# Fitting an antibody to a glycine-rich surface of an oxidoreductase

The surface this antibody covers is mostly helical, with a run of glycines through its middle. A threonine and a leucine sit at one end of the run, and nearby lies a patch of valine, methionine and tyrosine with an arginine beside it. The target is a pyruvate/ketoisovalerate oxidoreductase catalytic domain-containing protein, and the binder is an Fv, the paired variable domains of a heavy and a light chain.

Target sequence: MMNKNCLLCGVGGQGVVLASKLIAYAAMDKGMDVRTSETIGMAQRGGSVVSHVRMGTKIHSPMIPKGCADVIMAFEPAEAVRCLPYLKEGGVAVVNQKAVQPVTATLGGGGYDGEAMIAYLKKHVHQLYVIDGEAICQKAGSPKVLNVALLGVALGSKVLDIQMEDMKAELARRVKPRFAKMNVLALELGAAAVQSRDYKER

Starting Fv: VH: EVQLQQSGAELARPGASVKLSCKASGYTFTSYITQWVKQRPGQGLEWIGAILPENGETRYIQNFKGKATLTADKSSSTAYMQLSSLASEDSAVYYCARESVKYPFVGLDYWGQGTSVTVSS VL: DIVMTQSPASLSMAIGEKVTIRCITSTDVIFVLNWYQQKPGEPPKLLISEASKRQPGVPSRFSSSGYGTDFVFTIENMLSEDVADYYCLQHFKAPFTFGGGTKLEIK

Residues are numbered sequentially along each chain, and those without a heavy-chain or light-chain label belong to the target. Every structure and binding outcome here is computed rather than measured. Each mutant is built on, and compared with, the current lead, which begins as the starting Fv.

## Contacts around T106, L107 and R82

The first mutant combines heavy-chain R59Q with light-chain F92E, and its predicted binding is far weaker. In the current lead, the arginine rests against L107, while the phenylalanine lies on G111 and forms backbone hydrogen bonds with G110 and G111. The mutant has no reliable docked position, so its new contacts are unknown. A carboxylate may be a poor partner for exposed glycine backbone, but the shorter glutamine could also be responsible.

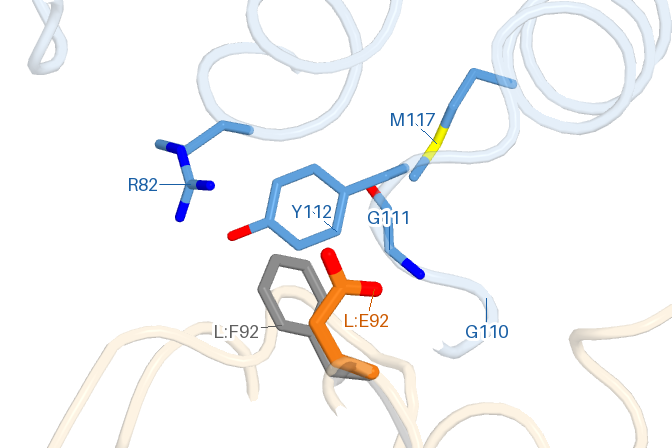
Light-chain F92E, laid onto the earlier pose near R82, G110 and G111, with the old side chain gray, the new one orange and target residues blue. The close-ups each come from a single predicted structure, whose polar contacts are dashed; only those that persist from model to model count as bonds in the text.

Heavy-chain L52Q with heavy-chain Y103S scores far below the current lead. The leucine normally touches T106, and the tyrosine just grazes Y120. Both replacements offer less nonpolar surface, a possible cause, although the modelled complex is too uncertain to show what they do.

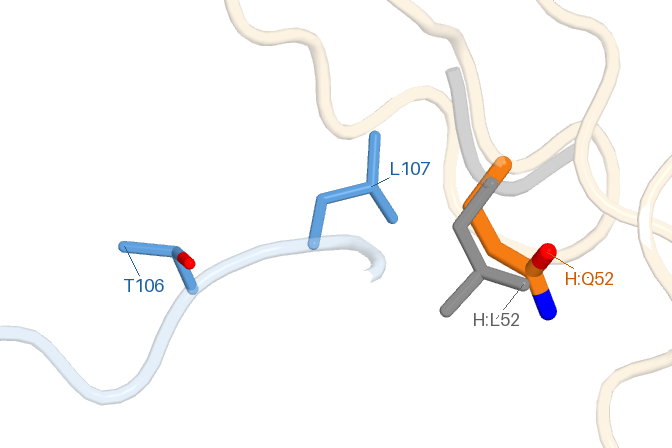
Heavy-chain L52Q beside target T106 and L107.

Pairing heavy-chain R59K with light-chain D28V is predicted to diminish binding sharply. The original aspartate holds R82 through a salt bridge and a backbone hydrogen bond. Valine cannot supply that charge, and lysine, though still positive, lacks the flat guanidinium group of the arginine next to L107. Either loss could explain why no convincing complex emerges.

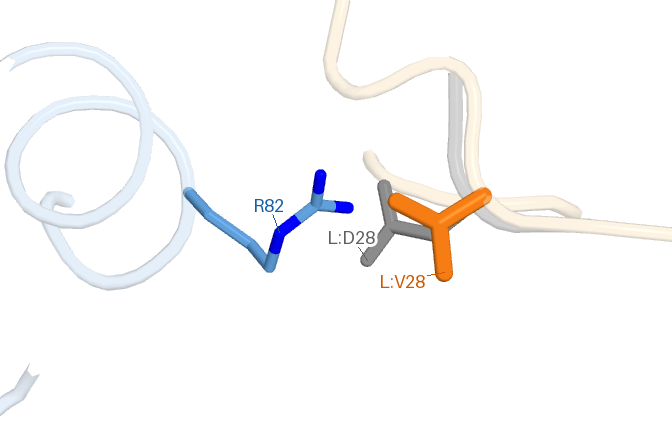
Light-chain D28V, laid onto the earlier pose next to target R82.

With heavy-chain R59T and light-chain K53H, predicted affinity is much lower. Histidine should ease the repulsion between light-chain K53 and target K123, but threonine may be too short to reach L107, and the Fv's placement becomes doubtful. Glutamine, lysine and threonine at heavy-chain 59 together hint that arginine is preferred, though each comes with a second mutation.

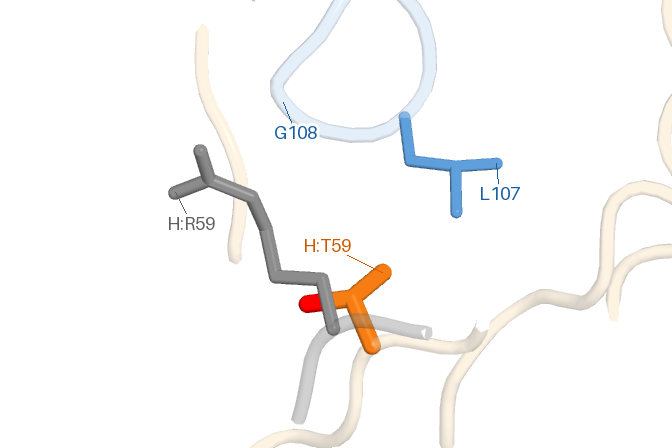
Heavy-chain R59T near target L107 and G108.

Heavy-chain I33V, heavy-chain A50G and light-chain F96M are together predicted to be strongly deleterious. The isoleucine contacts T106 and L107, the alanine brushes L107, and the phenylalanine covers G109. Trimming all of them plausibly loosens the cradle around this segment, but there is no dependable structure to confirm it.

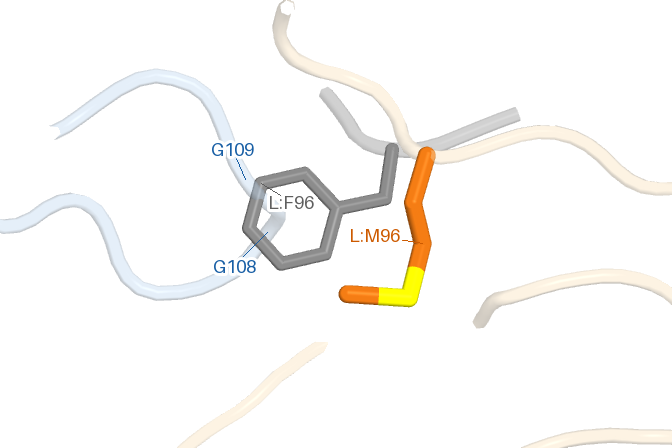
Light-chain F96M alongside target G108 and G109.

## The light chain along the glycine run

Heavy-chain E99Q plus light-chain F92Y is predicted to boost binding, and this mutant becomes the current lead. Tyrosine keeps the contact with G111 and the backbone hydrogen bonds to G110 and G111, and adds a hydrogen bond to R82, presumably through its hydroxyl. Nearby, light-chain Y67 settles against V81, while light-chain D28 loses its backbone hydrogen bond to R82. Heavy-chain 99 has no lasting target contact before or after. The tyrosine offers the more visible explanation, but removing a negative charge may contribute too.

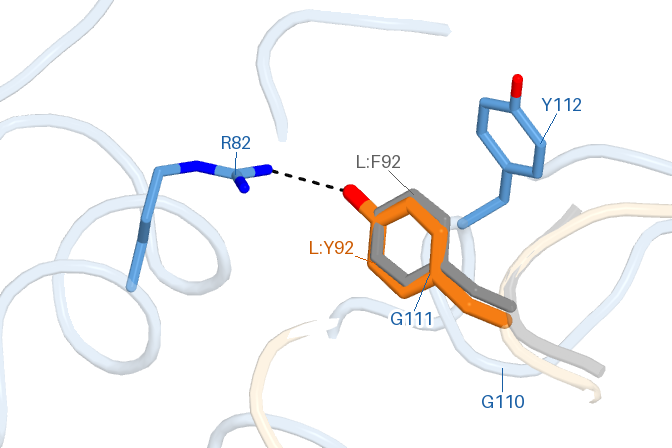
Light-chain F92Y among target R82, G110, G111 and Y112.

Light-chain S52D with the reversal light-chain Y92F scores far below the current lead. The phenylalanine only skims R82 and its surroundings, and the hydrogen bonds to R82, G110 and G111 disappear. Neither serine nor aspartate at light-chain 52 engages the target consistently. This supports a role for the hydroxyl, yet phenylalanine makes those backbone bonds in the starting Fv, so the new aspartate may share the blame.

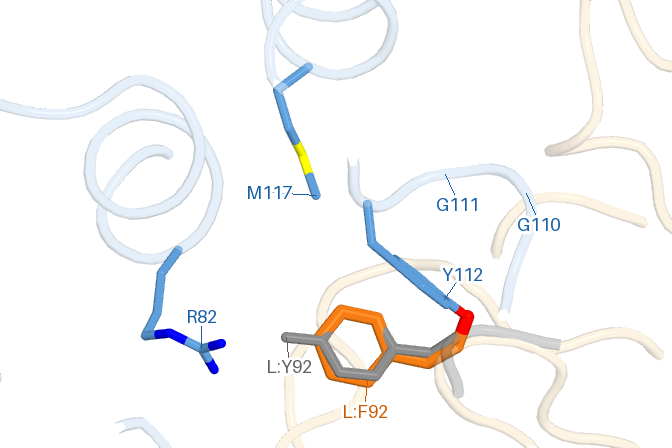
Light-chain Y92F with target R82, G110, G111, Y112 and M117.

Predicted affinity is higher with heavy-chain E54K and light-chain V32I, and both are carried forward. Isoleucine, one carbon larger, reaches G110, whereas valine has no stable contact. Because glycine has no side chain, the binder must supply the bulk to close such a gap. Light-chain Y67 gives up its packing against V81. Heavy-chain 54 holds no steady contact in either form, so any effect of its charge reversal is probably indirect.

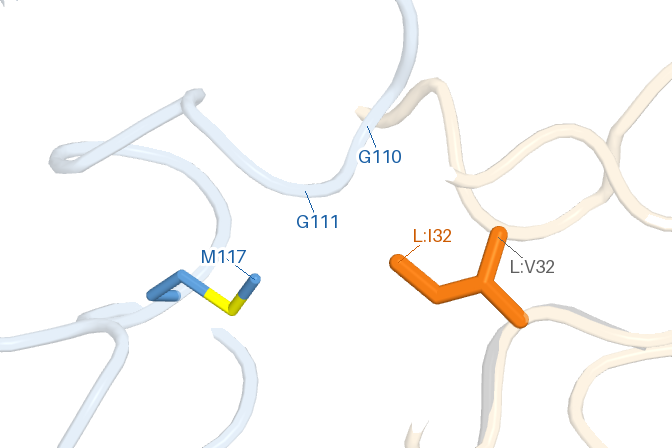
Light-chain V32I near target G110, G111 and M117.

## The flanks at T106, V81 and Y120

The mutant carrying heavy-chain L52R and light-chain E50V has much weaker predicted binding. A long, charged arginine replaces the leucine near T106, and valine replaces a glutamate at the fringe of Y120 and K123. No trustworthy binding geometry results. As with glutamine earlier, a polar residue may fit heavy-chain 52 poorly, and losing an acid near K123 could add to the cost.

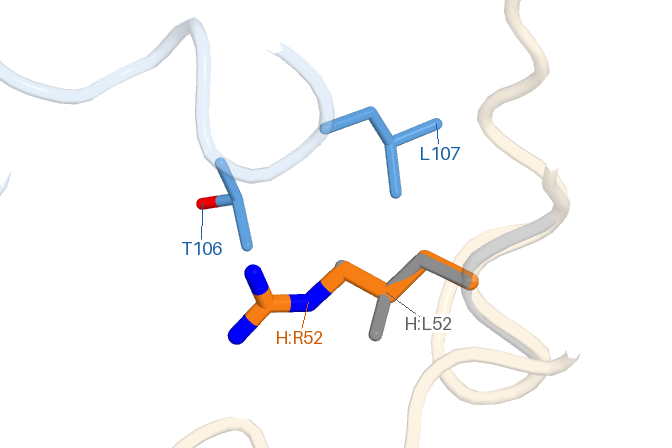
Heavy-chain L52R, laid onto the earlier pose beside target T106 and L107.

The light-chain mutations F31W, Y92W and A94G are predicted to diminish binding greatly. In the current lead, the phenylalanine sits against V81 and Y120, the tyrosine links R82 to the glycine run, and the alanine touches G108 and bonds to its backbone. The mutant cannot be placed with confidence. The tryptophans may be too bulky, one also removes the tyrosine hydroxyl, and glycine may leave the loop too flexible.

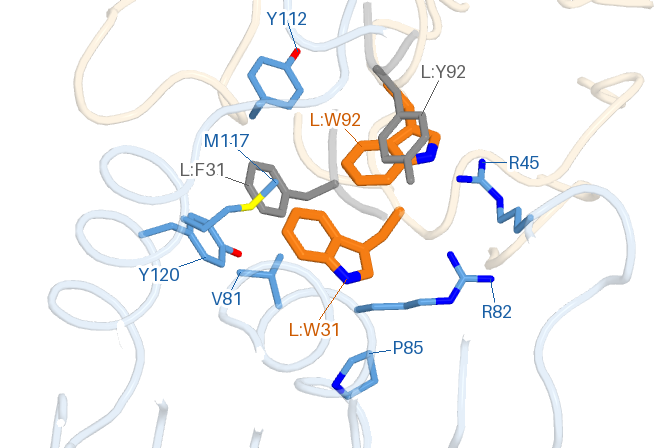
Light-chain Y92W and F31W with target residues including V81, R82, Y112 and Y120.

Heavy-chain R59L together with light-chain I30D is predicted to be highly deleterious. At this stage the arginine lies against L107 and G108, and the isoleucine nestles among V81, R82 and M117. Aspartate might in principle pair with R82, but burying it beside valine and methionine would strip water from its charge. The mutant's contacts are unresolved, and the missing arginine is again a suspect.

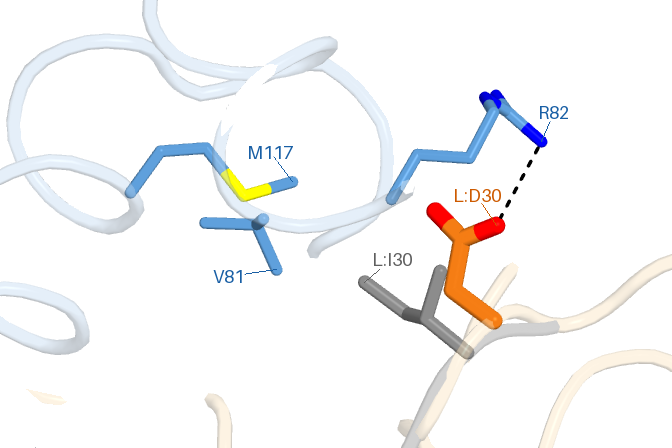
Light-chain I30D facing target V81, R82 and M117.

## The CDR3 loops and their neighbors

The heavy-chain mutations T58L, S100D and Y103K give stronger predicted binding, and all join the current lead. Their own contacts do not explain why. Heavy-chain 58 still only grazes L107, heavy-chain 100 still has no persistent partner, and the lysine drops a hydrogen bond to K123 that the tyrosine makes by this stage.

The changes are scattered elsewhere. Heavy-chain P104 gains contact with D113, light-chain Y67 meets R82, and light-chain D28 recovers its backbone hydrogen bond to R82. Light-chain K53 no longer sits close to the like-charged K123. Against that, heavy-chain F105 leaves G110 and light-chain I30 leaves M117, so the benefit may come from a resettling of the whole interface.

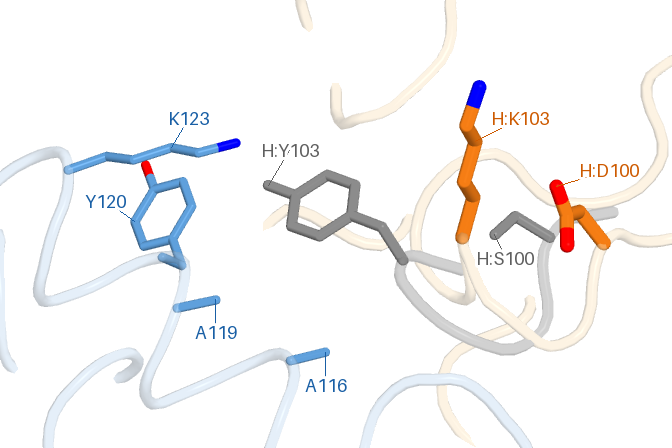
Heavy-chain Y103K and S100D with target A116, A119, Y120 and K123.

Light-chain Y92L with light-chain F96E scores far below the current lead. Leucine touches Y112 but loses the hydrogen bonds to R82, G110 and G111. Glutamate trades the ring's contact with G109 for a hydrogen bond to that backbone and a contact with G108, which heavy-chain W47 now meets too. Light-chain H91 switches its backbone bond from G110 to G111, and light-chain I32 and K93 lose G110 and Y112, respectively. The new contacts apparently cannot repay the disturbed fit along the glycines.

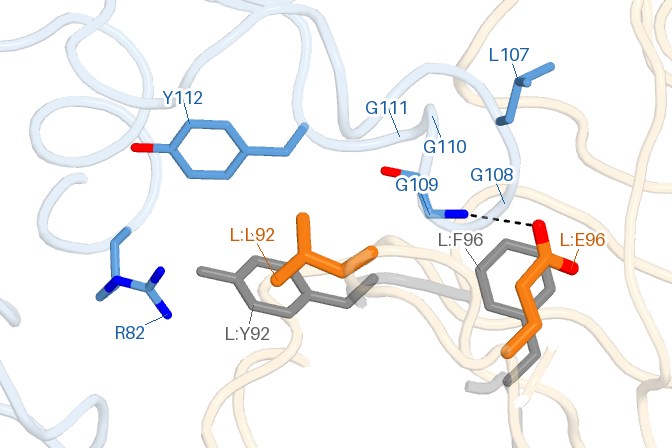
Light-chain Y92L and F96E beside target R82 and the stretch from L107 to Y112.

For light-chain T27P with light-chain Y92K, predicted affinity is far lower. Proline loses the threonine's faint contact with Q44, and lysine retains only the backbone bond to G110. The Fv shifts: heavy-chain R59 picks up G108 and heavy-chain F105 picks up G110 and G111, while heavy-chain P104 leaves A116. Light-chain D28 loses its packing and backbone bond with R82. Lysine may be repelled by R82, and proline may distort the neighboring aspartate's loop.

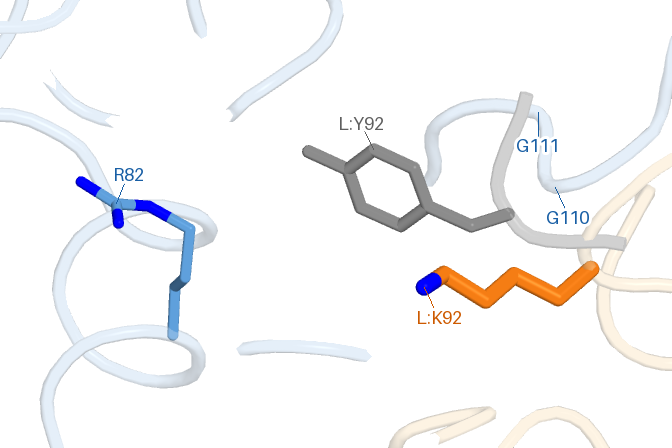
Light-chain Y92K near target R82, G110 and G111.

## The interface as a whole

The best design carries heavy-chain E54K, T58L, E99Q, S100D and Y103K with light-chain V32I and F92Y. Its predicted binding is far stronger than that of the starting Fv, and its interface is modelled with confidence.

Final Fv: VH: EVQLQQSGAELARPGASVKLSCKASGYTFTSYITQWVKQRPGQGLEWIGAILPKNGELRYIQNFKGKATLTADKSSSTAYMQLSSLASEDSAVYYCARQDVKKPFVGLDYWGQGTSVTVSS VL: DIVMTQSPASLSMAIGEKVTIRCITSTDVIFILNWYQQKPGEPPKLLISEASKRQPGVPSRFSSSGYGTDFVFTIENMLSEDVADYYCLQHYKAPFTFGGGTKLEIK

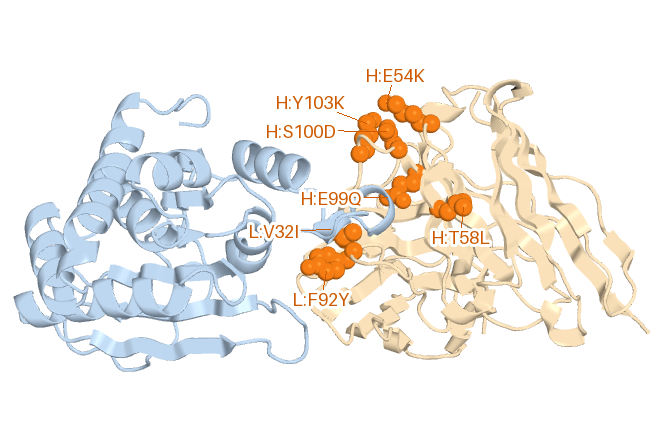
The whole final complex, with the target pale blue, the binder pale orange and side chains that differ from the start as orange spheres.

The predictions favor a binder that meets the glycine run backbone to backbone, through light-chain H91, Y92 and A94, and covers it with nonpolar side chains at light-chain I32 and F96. They favor tyrosine at light-chain 92 and aspartate at light-chain 28 to engage R82. On the flanks, they favor hydrophobic light-chain I30 and F31 at V81, heavy-chain P104 and F105 at A116, and heavy-chain I33 with the long side chain of heavy-chain R59 at L107.

No mutation is tested alone, so each preference is an inference. Within that limit, the predictions argue against charges at light-chain 30, 92 and 96, oversized rings at light-chain 31 and 92, polar residues at heavy-chain 52, and trimming the side chains that surround L107.